Scientist: The target is the tRNA threonylcarbamoyladenosine biosynthesis protein TsaE from Bacteroidota, or a domain of it: MQEFTLPGTAYLEAAAGALIKAAGNRKIWLFDAPMGAGKTTLIQAVCKALRLQGAFSSPTYSIVNEYHGPGGQAAYHMDLYRLKGLDEALDIGIEEYLYSGAYCFIEWPGLIEPLLPDGCFRIKMTIESDSERKILFL

The starting design is a 68-residue minibinder: RRLFSREQRRERLRALRAELERLGGDAFERLLAAVPGLDPEGRSPDDAEQDALFRRFLRAFVAFVQAQ

Predicted structure:
């Protein structure tokens, strides 16, 4: 169990670097954090550190956002907060993303636990104060 | 549309077998029987057919989990 104290947004780049180093070859990242913890902001910092660029789409209507990096690699950012069941996960083809070999940064992964492969990178965030977060990762 | 590799299908089916065996009974074998032609050992040369059958197996597995 590793820990990174995130005192404020100025430290997001350092937090992203620590997570990338800890993940090794693990491509499926699971973010377990309360609403308002900054999951999306941390994911964006990780994407920036990996030199991933996303196409604009309406995030209000999209569960999966696609990014592209150096050499044409794809990466996916998934917010499963509004996912209603495992059948909906299969309808959107979640297993195609999970088994693609691309990065998958997943917010609210609880519902899809039965579909997850072994060896996911698990990240927990806690809110310590208005500006401070604590990031726990394996 | 991206196909699962033979190795990915084998590894996932092995993991699901182990998970279902921890619950007891023969649930994996019953689910496998519901998808005739799926080769859990990865010996079939027809990767497109096996990919389609594997996706059907995942749907059957989800239905089983939801019924628990």
């Amino acid at each position: 169990m590793q820990e990174f104290t995130l005192p404020g947004t100025a430290y997001l780049e350092a937090a992203a670097g620590a997570l990338i180093k800890a993940a090794g070859n693990r491509k499926i990242w699971l973010f377990d954090a309360p609403m308002g913890a900054g999951k999306t902001t941390l994911i964006q910092a990780v994407c920036k550190a990996l030199r991933l660029q996303g196409a604009f789409s309406s995030p209000t209507y999209s569960i999966v956002n696609e990014y592209h990096g150096p050499g044409g690699q794809a990466a996916y950012h998934m917010d499963l907060y509004r996912l209603k069941g495992l059948d909906e996960a299969l309808d959107i083809g979640i297993e195609e993303y999970l088994y693609s070999g691309a990065y998958c940064f997943i917010e609210w992964p609880g519902l899809i636990e039965p579909l997850l492969p072994d060896g996911c990178f698990r990240i927990k965030m806690t809110i310590e104060s208005d500006s401070e977060r604590k990031i726990l990762f394996l | 549309r991206r196909l699962f590799s033979r190795e990915q299908r084998r590894e996932r089916l092995r993991a699901l077998r182990a998970e279902l065996e921890r619950l007891g009974g023969d649930a994996f074998e019953r689910l496998l029987a519901a998808v005739p032609g799926l080769d859990p050992e990865g010996r079939s040369p027809d990767d497109a057919e096996q990919d389609a059958l594997f996706r059907r197996f995942l749907r059957a597995f989800v239905a089983f989990v939801q019924a628990q």

How does it sit on the target?

Colleague: It has no reliably predicted position. All the structures and outcomes we discuss are computed, and none has been checked in the laboratory. Mutations are always in the binder, and residues numbered above 68 belong to the target.

Scientist: What happens with tyrosine in place of Glu19, in helix 1?

Colleague: Glu19 has no contacts we can trust. Predicted binding is improved, and this mutant becomes the running best. Tyr19 rests against the target's Pro114, probably because an aromatic face suits a proline ring better than a carboxylate does.

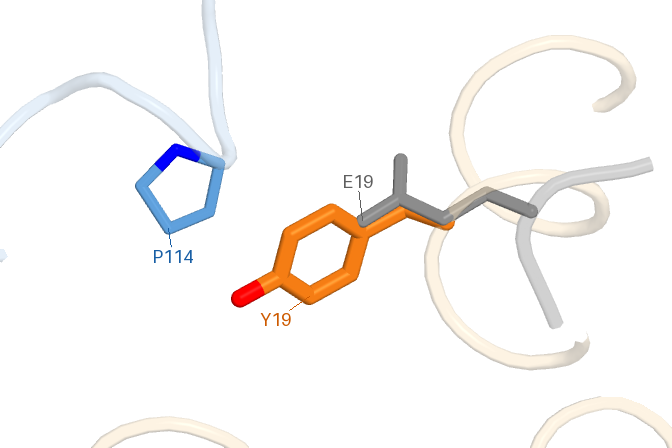
Tyrosine (orange) in place of Glu19 (gray), with the target's Pro114 in blue. Only one of the repeated predictions is pictured each time, with dashes for its possible hydrogen bonds; the text follows the consensus of the predictions, so the two can differ.

Scientist: Building on that, what about tyrosine in place of Gln66, in helix 3?

Colleague: Gln66 lies against Leu86 and hydrogen-bonds to its backbone and to Asp87. The mutant is predicted to bind much more weakly. It can no longer be placed with confidence; the ring may be too bulky to reproduce those bonds.

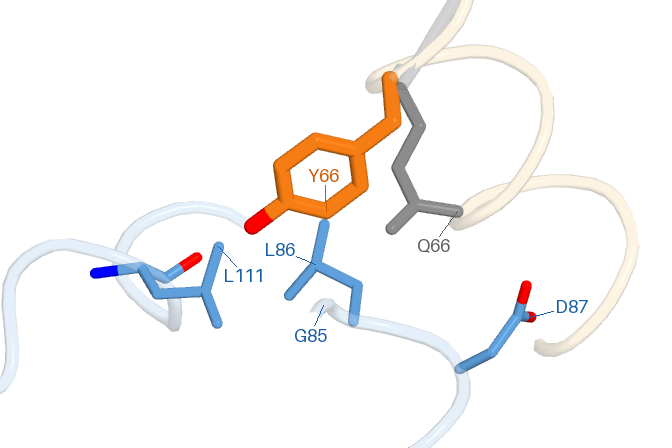
Tyrosine in place of Gln66, overlaid on the earlier pose, near target Leu86 and Asp87.

Scientist: And alanine in place of Leu16, in helix 1?

Colleague: Leu16 only grazes Pro114. Predicted binding is greatly reduced, and no dependable pose remains. So slight a contact doesn't explain that, though leucine might support the binder's own fold.

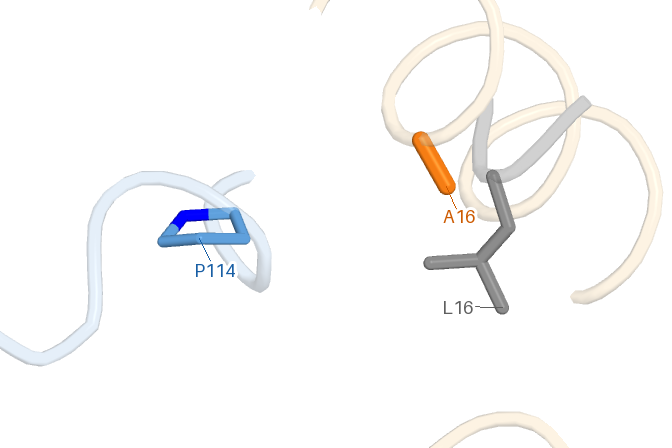
Alanine in place of Leu16, beside target Pro114.

Scientist: What does alanine in place of Arg59 do?

Colleague: From helix 3, Arg59 forms a salt bridge with Asp91, hydrogen-bonds to the Asp87 backbone and leans on Leu90. The mutation is predicted to destabilize the complex severely. The binder's placement becomes uncertain, presumably because a methyl group has neither the reach nor the charge for this acidic patch.

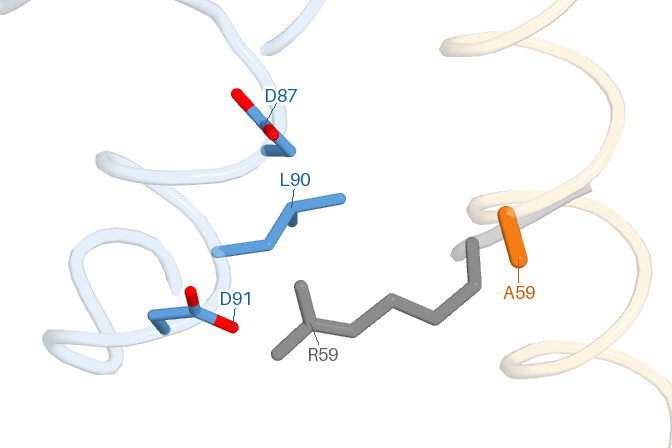
Alanine in place of Arg59, with target Asp87, Leu90 and Asp91.

Scientist: How about methionine in place of Arg12, in helix 1?

Colleague: Arg12 lies against Glu95 and Tyr99, with a salt bridge to Glu95 and a hydrogen bond to the Leu115 backbone. This mutant is predicted to bind much more tightly and becomes the running best. Met12 keeps the packing against Glu95 and Tyr99, while the binder's Arg55 now pairs with Glu95. A flexible, nonpolar chain may suit this spot, with Arg55 taking care of the charge.

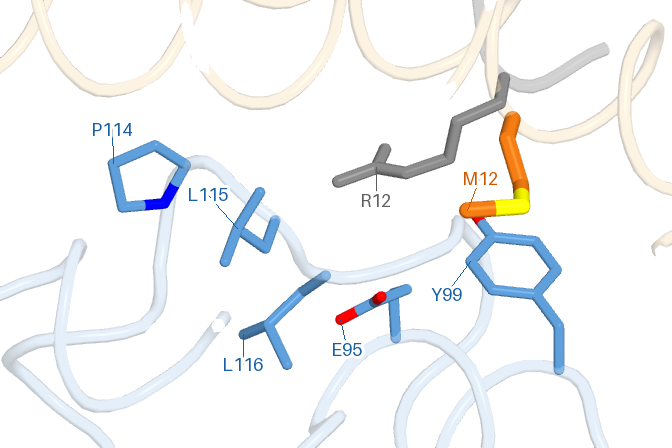
Methionine in place of Arg12, among target Glu95, Tyr99 and Leu115.

Scientist: With Tyr19 and Met12 kept, what about glutamine in place of Arg1?

Colleague: That loop residue just brushes Glu96. Predicted binding is essentially unchanged, so Arg1 stays. Glutamine makes the same marginal contact, suggesting that little depends on this charge here.

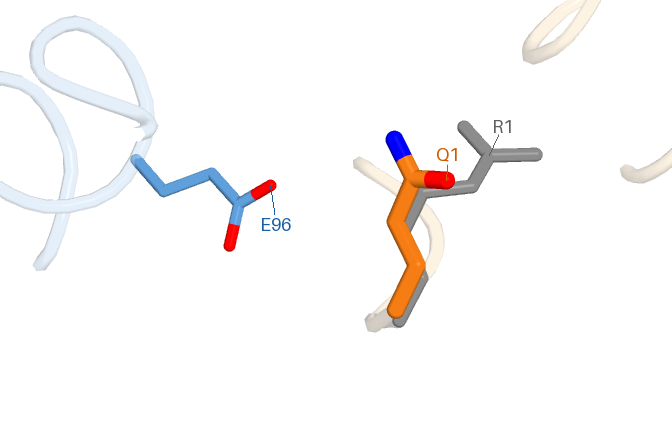
Glutamine in place of Arg1, near target Glu96.

Scientist: And tyrosine in place of Met12?

Colleague: Met12 sits against Glu95 and Tyr99. Predicted binding is sharply reduced. Tyr12 keeps both contacts, reaches Leu115 and hydrogen-bonds to its backbone. Elsewhere, the binder's Phe4 and Gln8 meet Tyr99, but Phe4 leaves Glu96 and Arg59 loses a salt bridge with Asp87. Accommodating the ring seems to disturb the wider interface.

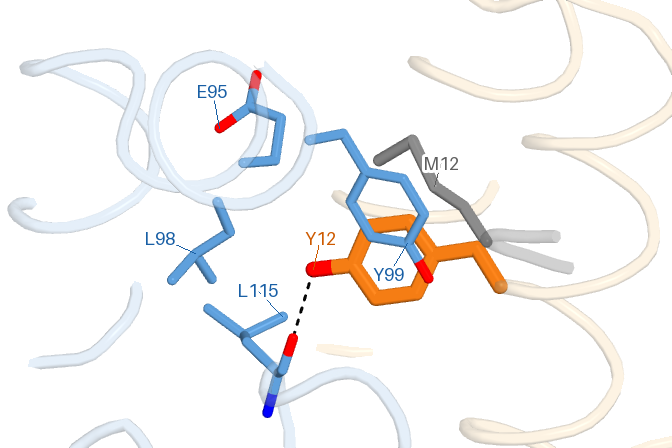
Tyrosine in place of Met12, with target Glu95, Leu98, Tyr99 and Leu115.

Scientist: What about leucine in place of Met12, against that same Glu95 and Tyr99 surface?

Colleague: It is predicted to destabilize the complex greatly. Leu12 touches Tyr99 and Leu115 but leaves Glu95. Arg59 loses its Asp87 salt bridge, Val65 comes off Pro114, and Gln66 shifts its Asp87 hydrogen bond to the backbone. Being nonpolar is apparently not enough; methionine is also slender and unbranched.

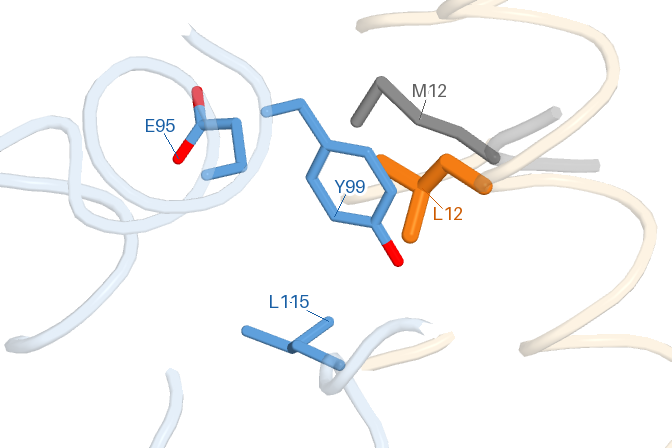
Leucine in place of Met12, with target Glu95, Tyr99 and Leu115.

Scientist: What follows from arginine in place of Gln66?

Colleague: Gln66 still contacts Leu86 and bonds to its backbone and to Asp87. The mutant is predicted to bind more weakly. Arg66 gains a salt bridge with Asp87 but gives up Leu86, which is probably the more valuable partner.

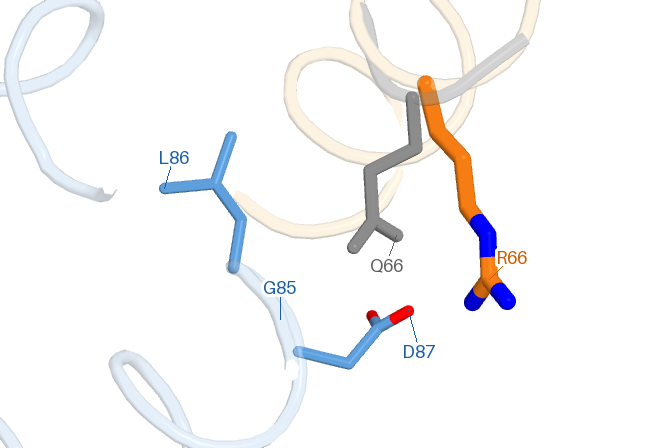
Arginine in place of Gln66, beside target Gly85, Leu86 and Asp87.

Scientist: And valine in place of Tyr19, which rests on Pro114?

Colleague: Predicted binding is reduced. Val19 hardly reaches the proline, and the binder's Val65 loses touch with Leu86. Valine likely offers too little surface to stand in for a ring.

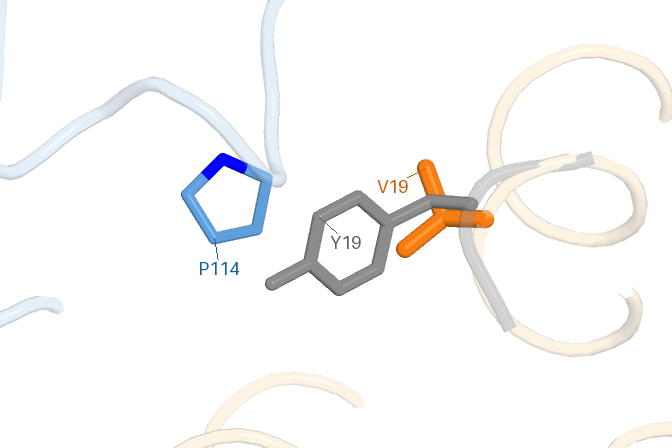
Valine in place of Tyr19, near target Pro114.

Scientist: What about lysine in place of Val62, in helix 3?

Colleague: Val62 nestles among Leu86, Asp87 and Leu90. This mutant is predicted to bind far more weakly. Lys62 pairs with Asp91 but leaves Leu86, and the binder shifts. New contacts form with Tyr99 and Pro117, while Arg55 loses its salt bridge to Glu95 and Arg59 its bonds to Asp87. A long, charged chain at this hydrophobic spot seems to displace better interactions.

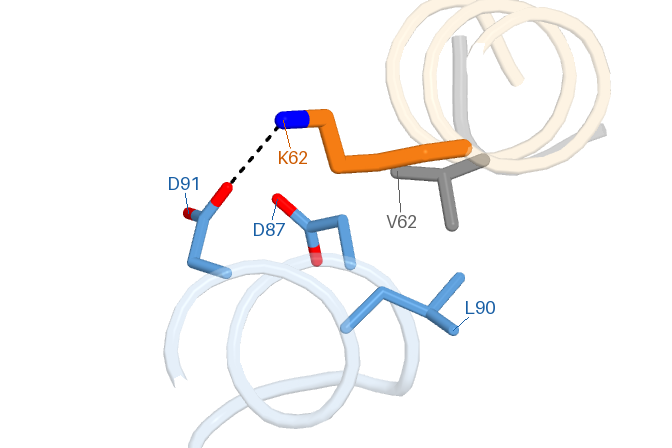
Lysine in place of Val62, with the earlier binder overlaid on the new pose, near target Asp87, Leu90 and Asp91.

Scientist: How does isoleucine in place of Tyr19 fare at the Pro114 contact?

Colleague: Predicted binding is greatly reduced. Ile19 still meets Pro114, but helix 3 loosens: Val62 leaves Asp87, Val65 leaves Leu86, and Gln66 loses its bond to the Leu86 backbone. A branched chain may seat the binder differently from a flat ring.

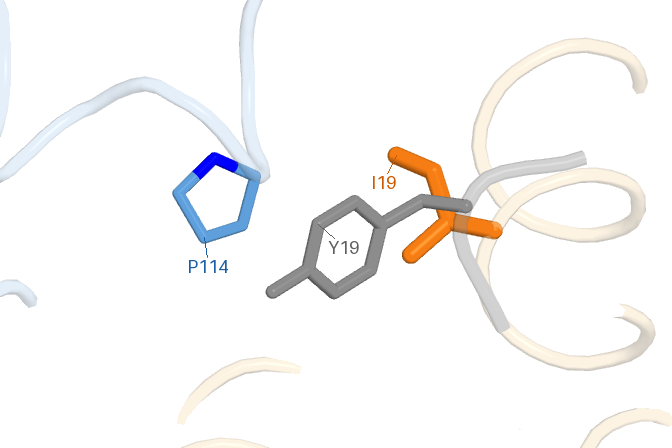
Isoleucine in place of Tyr19, beside target Pro114.

Scientist: And tyrosine in place of Phe61, in helix 3?

Colleague: Phe61 lies against Pro114 and Leu115. The mutation is predicted to stabilize the complex, and it joins Tyr19 and Met12 in the running best. Tyr61 keeps that packing and adds a hydrogen bond to the Pro114 backbone. That bond, presumably from the hydroxyl, seems to outweigh Val62 losing contact with Asp87.

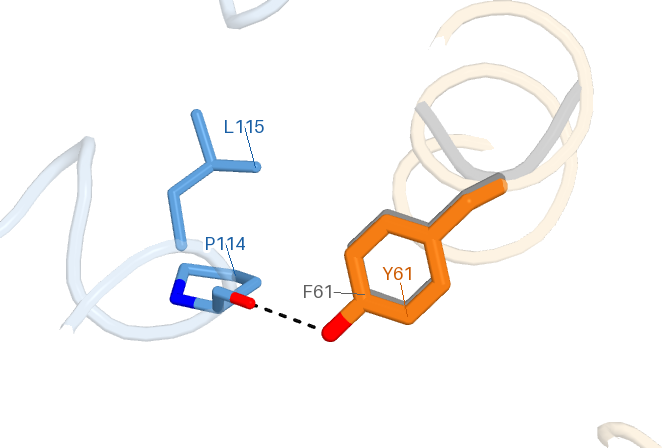
Tyrosine in place of Phe61, with target Pro114 and Leu115.

Scientist: What about glutamate in place of Gln66?

Colleague: Here Gln66 touches Leu86 and bonds to its backbone. Predicted binding is about the same, so glutamine stays. Glu66 preserves both contacts, although its charge sits near the similarly negative Asp87. Holding Leu86 appears to matter more than charge.

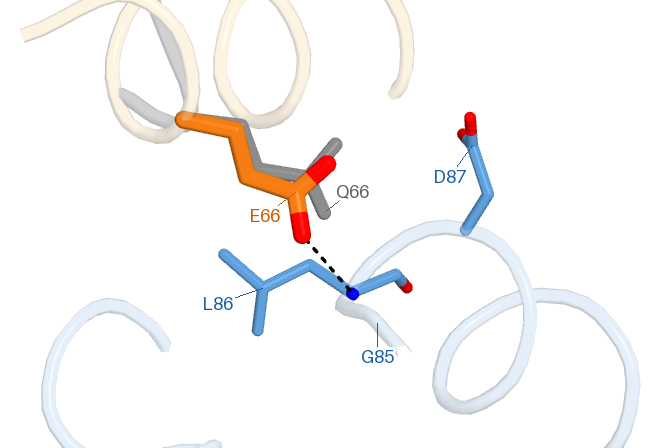
Glutamate in place of Gln66, near target Gly85, Leu86 and Asp87.

Scientist: And phenylalanine in place of Tyr19?

Colleague: Tyr19 now lies against both Glu113 and Pro114. The mutation leaves predicted binding practically unchanged, and tyrosine is retained. Phe19 makes the same contacts, which suggests that the ring does the work and the hydroxyl is dispensable.

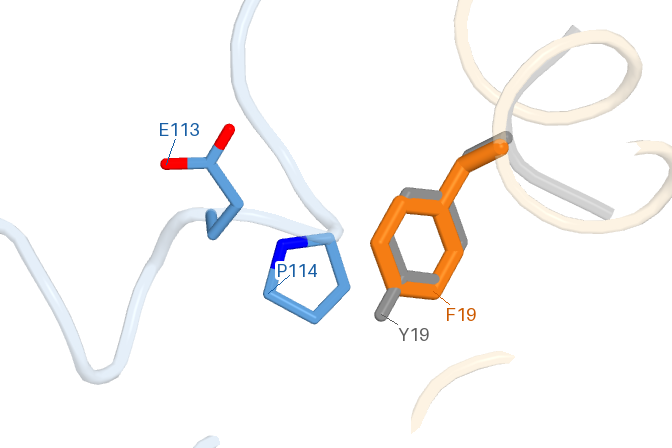
Phenylalanine in place of Tyr19, with target Glu113 and Pro114.

Scientist: What does isoleucine in place of Tyr61 do?

Colleague: Tyr61 covers Pro114 and Leu115 and bonds to the proline's backbone. The mutant is predicted to bind much more weakly. Ile61 makes no lasting contact with the target, though Val62 regains Asp87. Isoleucine probably cannot span the gap that either aromatic ring fills.

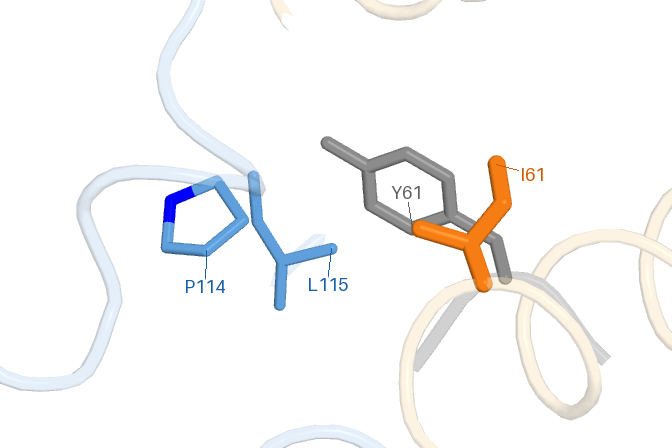
Isoleucine in place of Tyr61, near target Pro114 and Leu115.

Scientist: Which design comes out best overall?

Colleague: The one carrying Met12, Tyr19 and Tyr61: RRLFSREQRREMLRALRAYLERLGGDAFERLLAAVPGLDPEGRSPDDAEQDALFRRFLRAYVAFVQAQ

It has a confidently modelled interface and is predicted to bind much more tightly than the starting design.

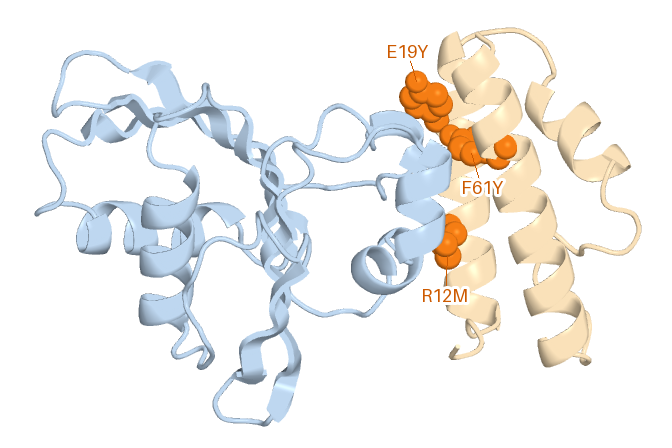
The final complex, with the target pale blue, the binder pale orange and the side chains that differ from the start as orange spheres.

Scientist: So what does this target want from a binder?

Colleague: The predictions favor aromatic rings around the target's Pro114: tyrosine or phenylalanine at binder position 19, and tyrosine at 61, where it can also bond to the backbone. They favor flexible methionine at 12 against Glu95 and Tyr99, and keeping Leu16, which ends up against Leu115.

Along helix 3, they favor Arg59 facing Asp87 and Asp91, a compact nonpolar Val62 on Leu86 and Leu90, and glutamine or glutamate at 66 to hold Leu86. Arg55 and Arg1 both pair with Glu95 and Glu96 in the final model, but no mutant probes Arg55, and replacing Arg1 in an earlier design makes little difference.

They disfavor valine or isoleucine at 19, isoleucine at 61, alanine at 16 or 59, lysine at 62, tyrosine or arginine at 66, and arginine, leucine or tyrosine at 12. Acidic as this surface is, a new salt bridge is not predicted to help when it costs the packing around Leu86.